# A nanobody on the loops of exosporium protein C

The surface covered by this nanobody was a patch of loops and adjoining strands on exosporium protein C, from Bacillaceae. It included an acidic loop, a leucine-rich loop and a stretch bearing several threonines.

Target sequence: MAKQIFGFGSSVPTSASESLNRTIPMTPQSIKLAAFGLFVPNQSNNVLLNATVGVKATALTPTALFTIFRNSAVIFTTRITLDEDVGDFQTISFQAIETNAPGGYHSYSVRVELDSSLLLDQAEVIGPITFSGYSIG

Starting nanobody: QVQLVESGGGLVQAGGSLRLSCTASGRTSSINSRAWFRQAPGKEREFLATVRLKRGKTYYMDSVKGRFTISRDKGKNTVYLQMDSLKPEDTAVYYCTAYTIEGGKKLYWGQGTQVTVSS

Predicted structure:
Amino acid sequence: MAKQIFGFGSSVPTSASESLNRTIPMTPQSIKLAAFGLFVPNQSNNVLLNATVGVKATALTPTALFTIFRNSAVIFTTRITLDEDVGDFQTISFQAIETNAPGGYHSYSVRVELDSSLLLDQAEVIGPITFSGYSIG
Amino acid sequence: QVQLVESGGGLVQAGGSLRLSCTASGRTSSINSRAWFRQAPGKEREFLATVRLKRGKTYYMDSVKGRFTISRDKGKNTVYLQMDSLKPEDTAVYYCTAYTIEGGKKLYWGQGTQVTVSS
Repeated sequence: MAKQIFGFGSSVPTSASESLNRTIPMTPQSIKLAAFGLFVPNQSNNVLLNATVGVKATALTPTALFTIFRNSAVIFTTRITLDEDVGDFQTISFQAIETNAPGGYHSYSVRVELDSSLLLDQAEVIGPITFSGYSIG
Repeated sequence: QVQLVESGGGLVQAGGSLRLSCTASGRTSSINSRAWFRQAPGKEREFLATVRLKRGKTYYMDSVKGRFTISRDKGKNTVYLQMDSLKPEDTAVYYCTAYTIEGGKKLYWGQGTQVTVSS
């Protein structure tokens, strides 16, 4: 049996770098970057998710934490440490895979926050923001 | 390990100036930035200013911007805090710090130097 795509969802708030200047809040606050809905059949539990997010350090060496949610559940996290003196513009791309996703219609979202710091670490989301997923079986 | 020694504190009249120095020793090649903090009696430590060592970029808290200047001596691992237009509320123990990110983010602290501003 060939594998099939049962669903596709996407959210593309912006496709361009430097199209935004959204301050990334320090933990425990976060901002939602993108979200989409996706149907997962009961007999197919594989979900592949992709995100690309452009960020910029605006002060010092912030560490950004990206979190993907299925509804209210955390399913994936990743971090990038930025340094305004070395490479303040960064584009991070990441992929998440669920192999036991429950059946039904789900909201997938991606959020970002900064790790706490005693210094003035600062960063912004500047774009692009692309977020997509497939239900595969 | 990084060791830090502050000097230059003392008593000064309001409106006066004072220059603090801080020399780093030990594994100084791992230091990304140097900073100054202060702690007044009964208060929490307060970040004041930082300098990035690679390019020399500086950042200041609004409460000291325009009055305090952080600078450095590249060849001697020494940073300075020039404090002008001092006010009695600047009375505190002043700490220098060194920040490293190699092997995990870490902040090293000096022992502190007392600055007292009389009215």

Residues are numbered sequentially along each chain, with no antibody scheme. All structures and binding effects were computed rather than measured, and may be mistaken.

At the start, the binder's CDR2 faced the target's Leu60 and its acidic loop, Asp83, Glu84 and Asp85. Framework residues covered target Leu118, Leu119 and Leu120, while CDR3 reached target Thr61 and Asp121. Each trial made its swaps in the best design so far, which we'll call the template.

## Around target Leu60 and Thr61

In the first trial, with Thr50Val/Ile101Leu included, the binder was predicted to outbind the template. Binder Val50 lay against target Leu60 as the threonine had, with a methyl in place of a hydroxyl, plausibly a better match for leucine. In CDR3, Leu101 settled against target Thr61, which the isoleucine had only grazed, while binder Lys105 lost its hydrogen bond to target Thr63. Neither swap could be credited alone, and both were kept.

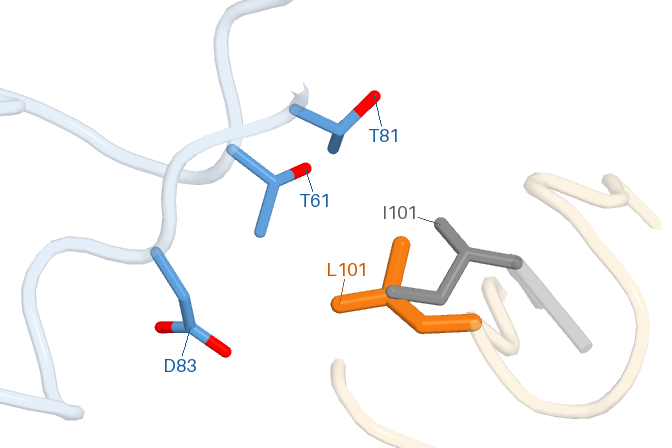
Ile101Leu is shown with the old side chain in gray, the new one in orange, and target Thr61, Thr81 and Asp83 in blue. In every panel, a dashed line is a polar contact in that particular model; the description keeps to bonds found in a majority of the models.

The next swap, Leu101Phe, was classed as preserving predicted affinity. The ring rested on target Thr61 just as the leucine had, so the extra bulk apparently added nothing. The template kept Leu101.

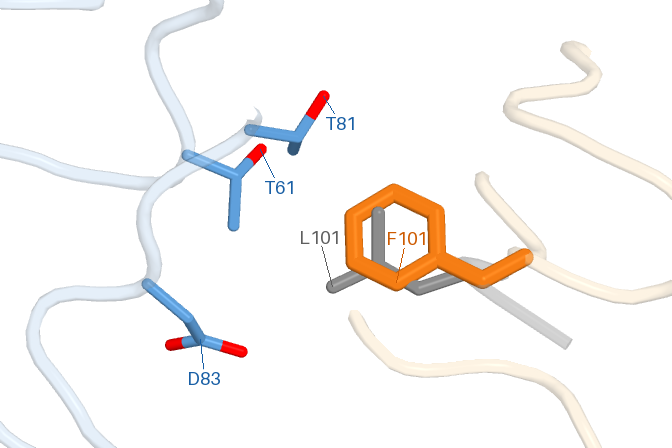
Leu101Phe is shown beside target Thr61, Thr81 and Asp83.

For the Tyr99Leu/Leu101Thr variant, modelled binding improved. Binder position 99, also in CDR3, changed partners from target Leu119 to Thr61, and the smaller Thr101 still touched that same threonine. Less bulk may have let CDR3 sit more comfortably, though this trial did not separate the swaps. Both entered the template.

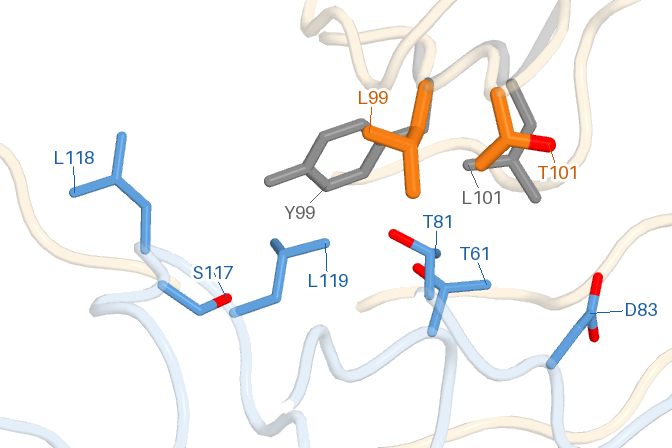
Tyr99Leu/Leu101Thr is shown with target Thr61, Thr81, Leu118 and Leu119.

## Beside target Asp85

Predicted binding after Lys54Asp/Thr101Ser deteriorated sharply. Binder Lys54 had leaned on target Asp85, and binder Thr101 on target Thr61, but the variant could not be placed reliably. A new carboxylate beside the acidic loop could have been repelled, although the loss of threonine's methyl may also have mattered. Neither swap was kept.

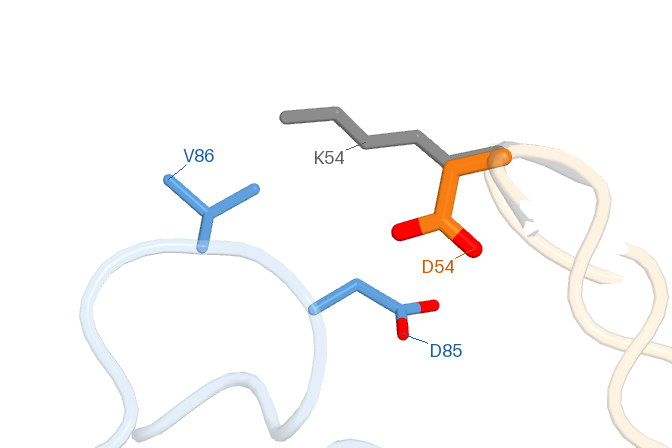
Lys54Asp is overlaid on the template's pose, near target Asp85 and Val86.

Lys54Asn, on its own, was predicted to impair binding. The asparagine formed a hydrogen bond to target Asp85, yet that apparently did not make up for the lysine. Both trials at this CDR2 position fitted a preference for positive charge, and Lys54 stayed.

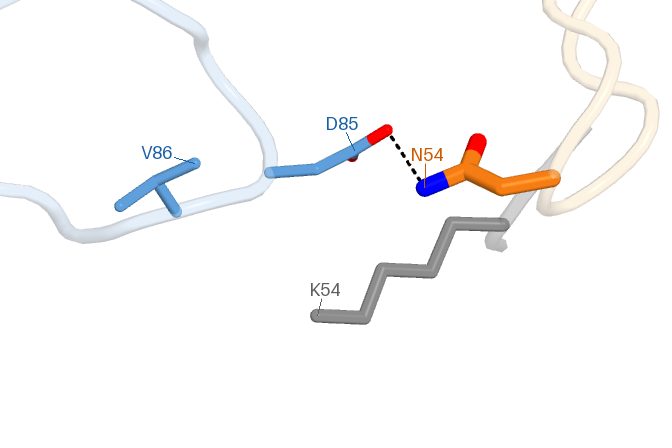
Lys54Asn is shown next to target Asp85 and Val86.

## Across the CDR face

With Tyr59Leu/Lys105Met included, the binder was expected to fall far short of the template. Binder Tyr59 had covered target Ala59, Leu60 and Glu84, hydrogen bonding to the glutamate. Binder Lys105 had made a salt bridge to target Asp121 and a hydrogen bond to the backbone of target Thr61. Neither replacement side chain could supply those polar links, which may explain why no dependable binding arrangement emerged. The pair was dropped.

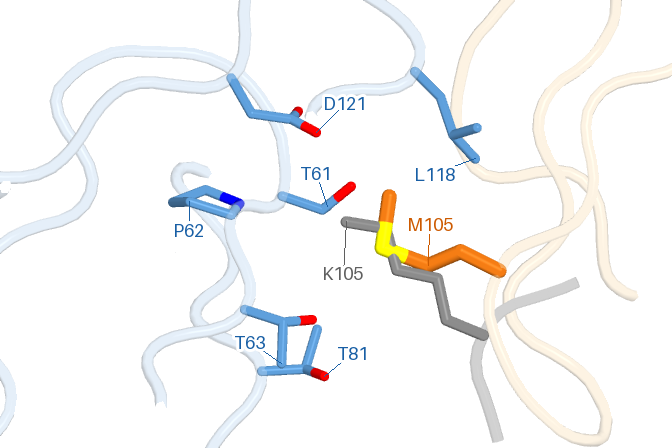
Lys105Met is shown among target Thr61, Thr63, Leu118 and Asp121.

Variant Asn32Asp/Leu99Tyr was classed as greatly lowering predicted affinity. In CDR1, Asn32 had hydrogen bonded to target Asp83, while binder Leu99 had rested on target Thr61. The variant's position on the target was uncertain, so repulsion between aspartates and crowding by the tyrosine were only possibilities. The template was unchanged.

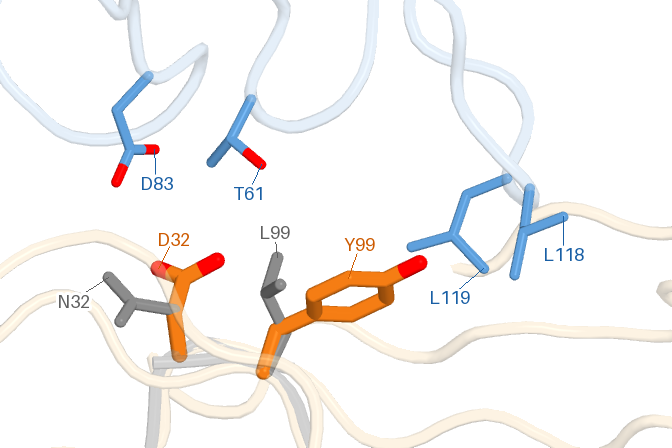
Asn32Asp/Leu99Tyr is overlaid on the template's pose, with target Thr61, Asp83, Leu118 and Leu119.

For Asn32Tyr/Leu99Tyr, computed binding also deteriorated badly. The same contacts were at stake, and again no trustworthy pose appeared. This time no charge had been added, which cast suspicion on the shared Tyr99, although a large ring at binder position 32 could have done its own harm. Both swaps were discarded.

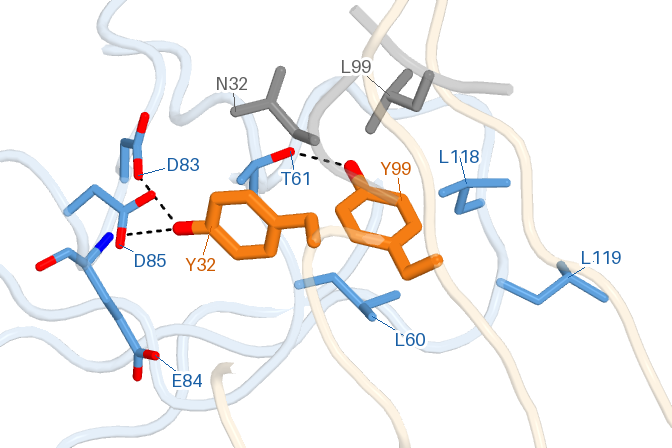
Asn32Tyr/Leu99Tyr is shown with target Thr61, Asp83, Asp85, Leu118 and Leu119.

## CDR2 between target Leu60 and the acidic loop

Modelled binding after Tyr59Arg deteriorated. The arginine gained a salt bridge to target Glu84 and touched target Ala59 and Leu120, but gave up the tyrosine's hydrogen bond and its packing against target Leu60 and Glu84. Binder Lys54 also came away from target Asp85. The ring's fit seemed to be worth more here than another charge, and Tyr59 remained.

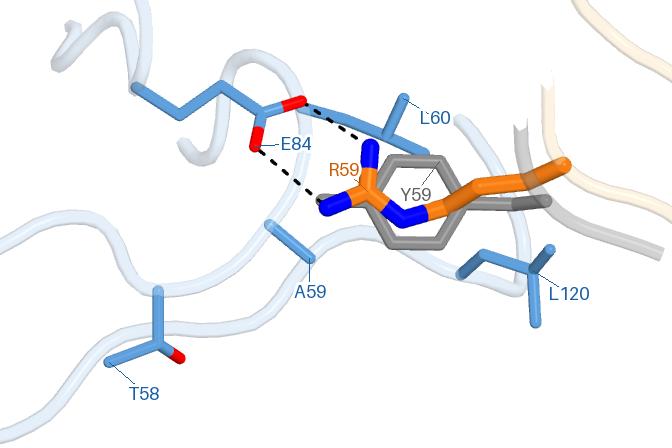
Tyr59Arg is shown against target Ala59, Leu60, Glu84 and Leu120.

Arg52Ile/Leu107Gly was predicted to impair binding severely. Binder Arg52 had lain along target Leu60 and formed salt bridges with target Asp83, Glu84 and Asp85, whereas Leu107 in CDR3 had only brushed target Leu118. No convincing complex was found. Losing the arginine seemed the likelier cause, though glycine could also have loosened CDR3, and neither swap went forward.

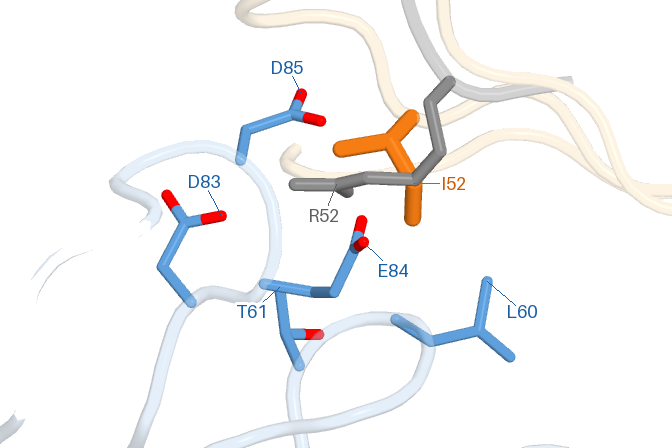
Arg52Ile is shown facing target Leu60, Asp83, Glu84 and Asp85.

With Arg52Tyr alone, the binder was expected to underperform the template by a wide margin. Its placement was too uncertain to give new contacts. Tyrosine offered bulk and a hydroxyl but no charge, which suggested that the salt bridges to the acidic loop mattered. The template retained Arg52.

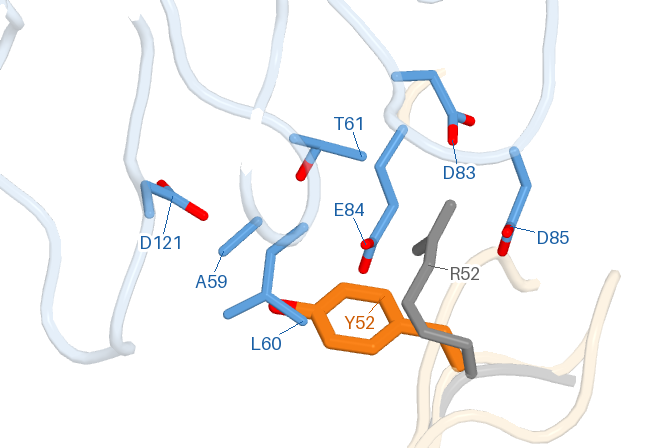
Arg52Tyr is overlaid on the template's pose, with target Leu60, Asp83, Glu84 and Asp85.

## Toward the leucine-rich loop

Variant Leu99Val was classed as enhancing predicted affinity. The shorter side chain only skimmed target Thr61, and the gains appeared elsewhere: binder Val50 reached target Leu119, and binder Lys105 added a hydrogen bond to target Thr61. Binder Asn32 lost its bond to target Asp83. Trimming position 99 may have let its neighbours settle closer, and Val99 joined the template.

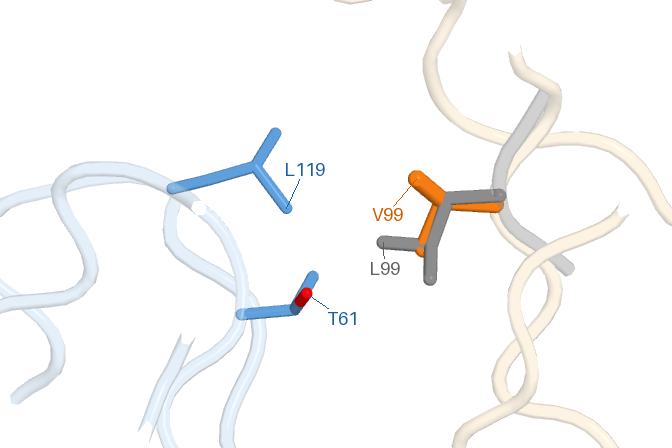
Leu99Val is shown with target Thr61 and Leu119.

For Ala35Asp/Arg55Tyr, modelled binding deteriorated steeply. In CDR2, Tyr55 still met target Asp85, though without arginine's charge. In CDR1, position 35 traded a glancing contact with target Leu119 for one with Leu118. Binder Phe37, Phe47 and Val50 all lost target Leu119, with Phe47 picking up target Leu118. A carboxylate beside these leucines may have disturbed their packing, but either swap could have been costly, and both were set aside.

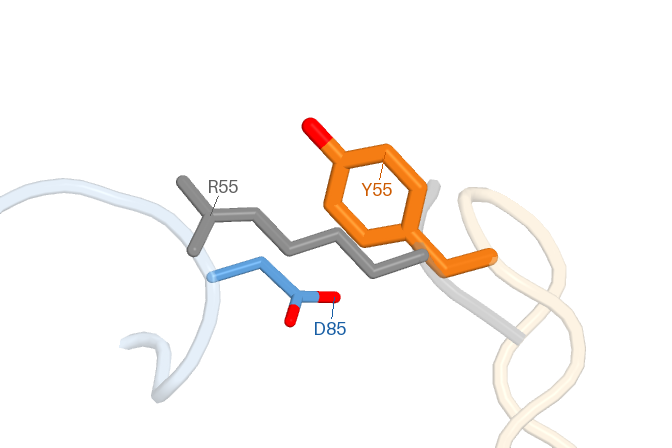
Arg55Tyr is shown beside target Asp85.

Predicted binding after Val99Tyr deteriorated greatly. Where valine had grazed target Thr61, the ring pressed on target Leu118, and binder Trp109 lost its hold on that leucine. Packing also disappeared between binder Val50 and target Leu119, and between binder Arg52 and target Glu84. The tyrosine seemed to act as a wedge, in keeping with the earlier trials at this position. Val99 stayed.

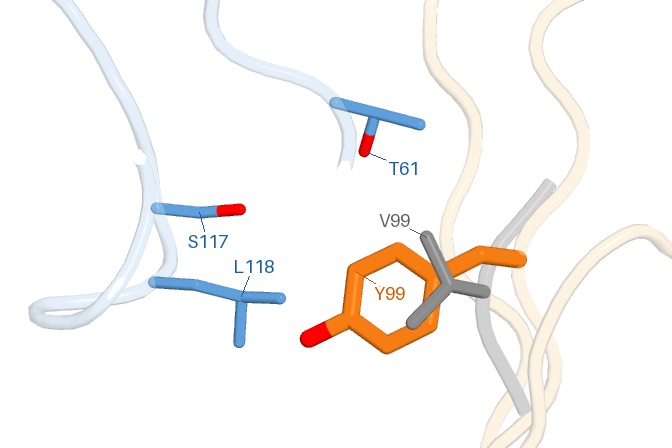
Val99Tyr is shown near target Thr61, Ser117 and Leu118.

## The arginines facing the acidic loop

Arg52Gln was predicted to impair binding heavily. The glutamine touched target Leu60 and Asp85 and hydrogen bonded to the Leu60 backbone, but the salt bridges were gone. Binder Asn32 regained its bond to target Asp83, while binder Val50 and Tyr59 lost packing against target Leu119 and Glu84, respectively. Neutral hydrogen bonding apparently could not replace the charge, and the swap was rejected.

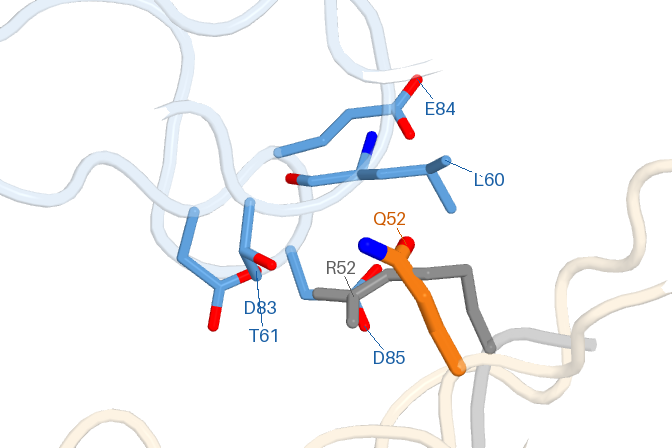
Arg52Gln is shown with target Leu60, Asp83, Glu84 and Asp85.

With Arg55Glu included, the binder was expected to trail far behind the template. Binder Arg55 had rested against target Asp85, and the variant found no well-defined position. Although the arginine had made no salt bridge in the template, reversing its charge plausibly set up repulsion from the acidic loop. Arg55 was kept.

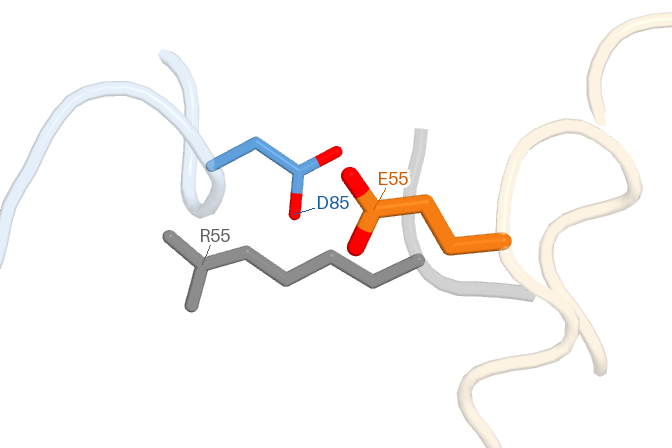
Arg55Glu is shown next to target Asp85.

## The interface as a whole

The best design overall carried Thr50Val/Tyr99Val/Ile101Thr. It was predicted to bind far better than the starting nanobody, with moderate confidence in the modelled interface.

Final sequence: QVQLVESGGGLVQAGGSLRLSCTASGRTSSINSRAWFRQAPGKEREFLAVVRLKRGKTYYMDSVKGRFTISRDKGKNTVYLQMDSLKPEDTAVYYCTAVTTEGGKKLYWGQGTQVTVSS

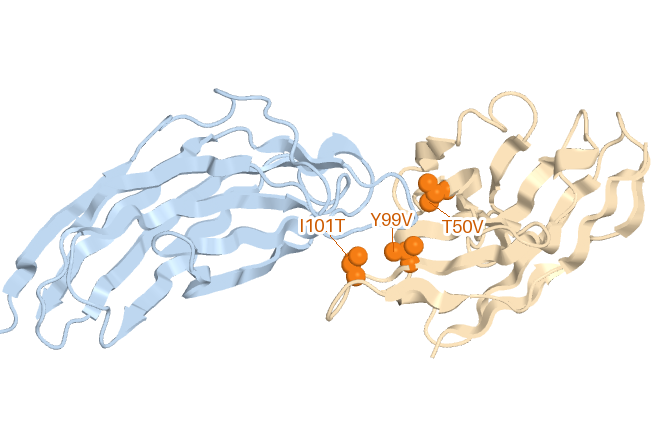
The whole complex is shown with the target in pale blue, the binder in pale orange, and the side chains from Thr50Val/Tyr99Val/Ile101Thr as orange spheres.

So what did this target want from a binder? Opposite its acidic loop, the predictions favoured a positively charged CDR2, with arginine at 52 and basic side chains at 54 and 55. Binder Lys57 also paired with target Glu84, though it was never varied. At binder position 59, tyrosine was preferred to a further arginine.

Elsewhere on the binder, the predictions favoured compact side chains, most clearly valine at 99. Val50 and Thr101 suited their places, and Lys105 linked target Thr61 and Asp121, but the evidence for these came only from paired swaps. The binder's Phe37, Phe47, Leu107 and Trp109 gave the target's leucines a hydrophobic cover.

The changes to avoid, by these predictions, were removing positive charge from binder positions 52 and 54, facing the acidic loop with another acid, putting a bulky ring at 99 and, less certainly, placing a charge beside the leucine-rich loop.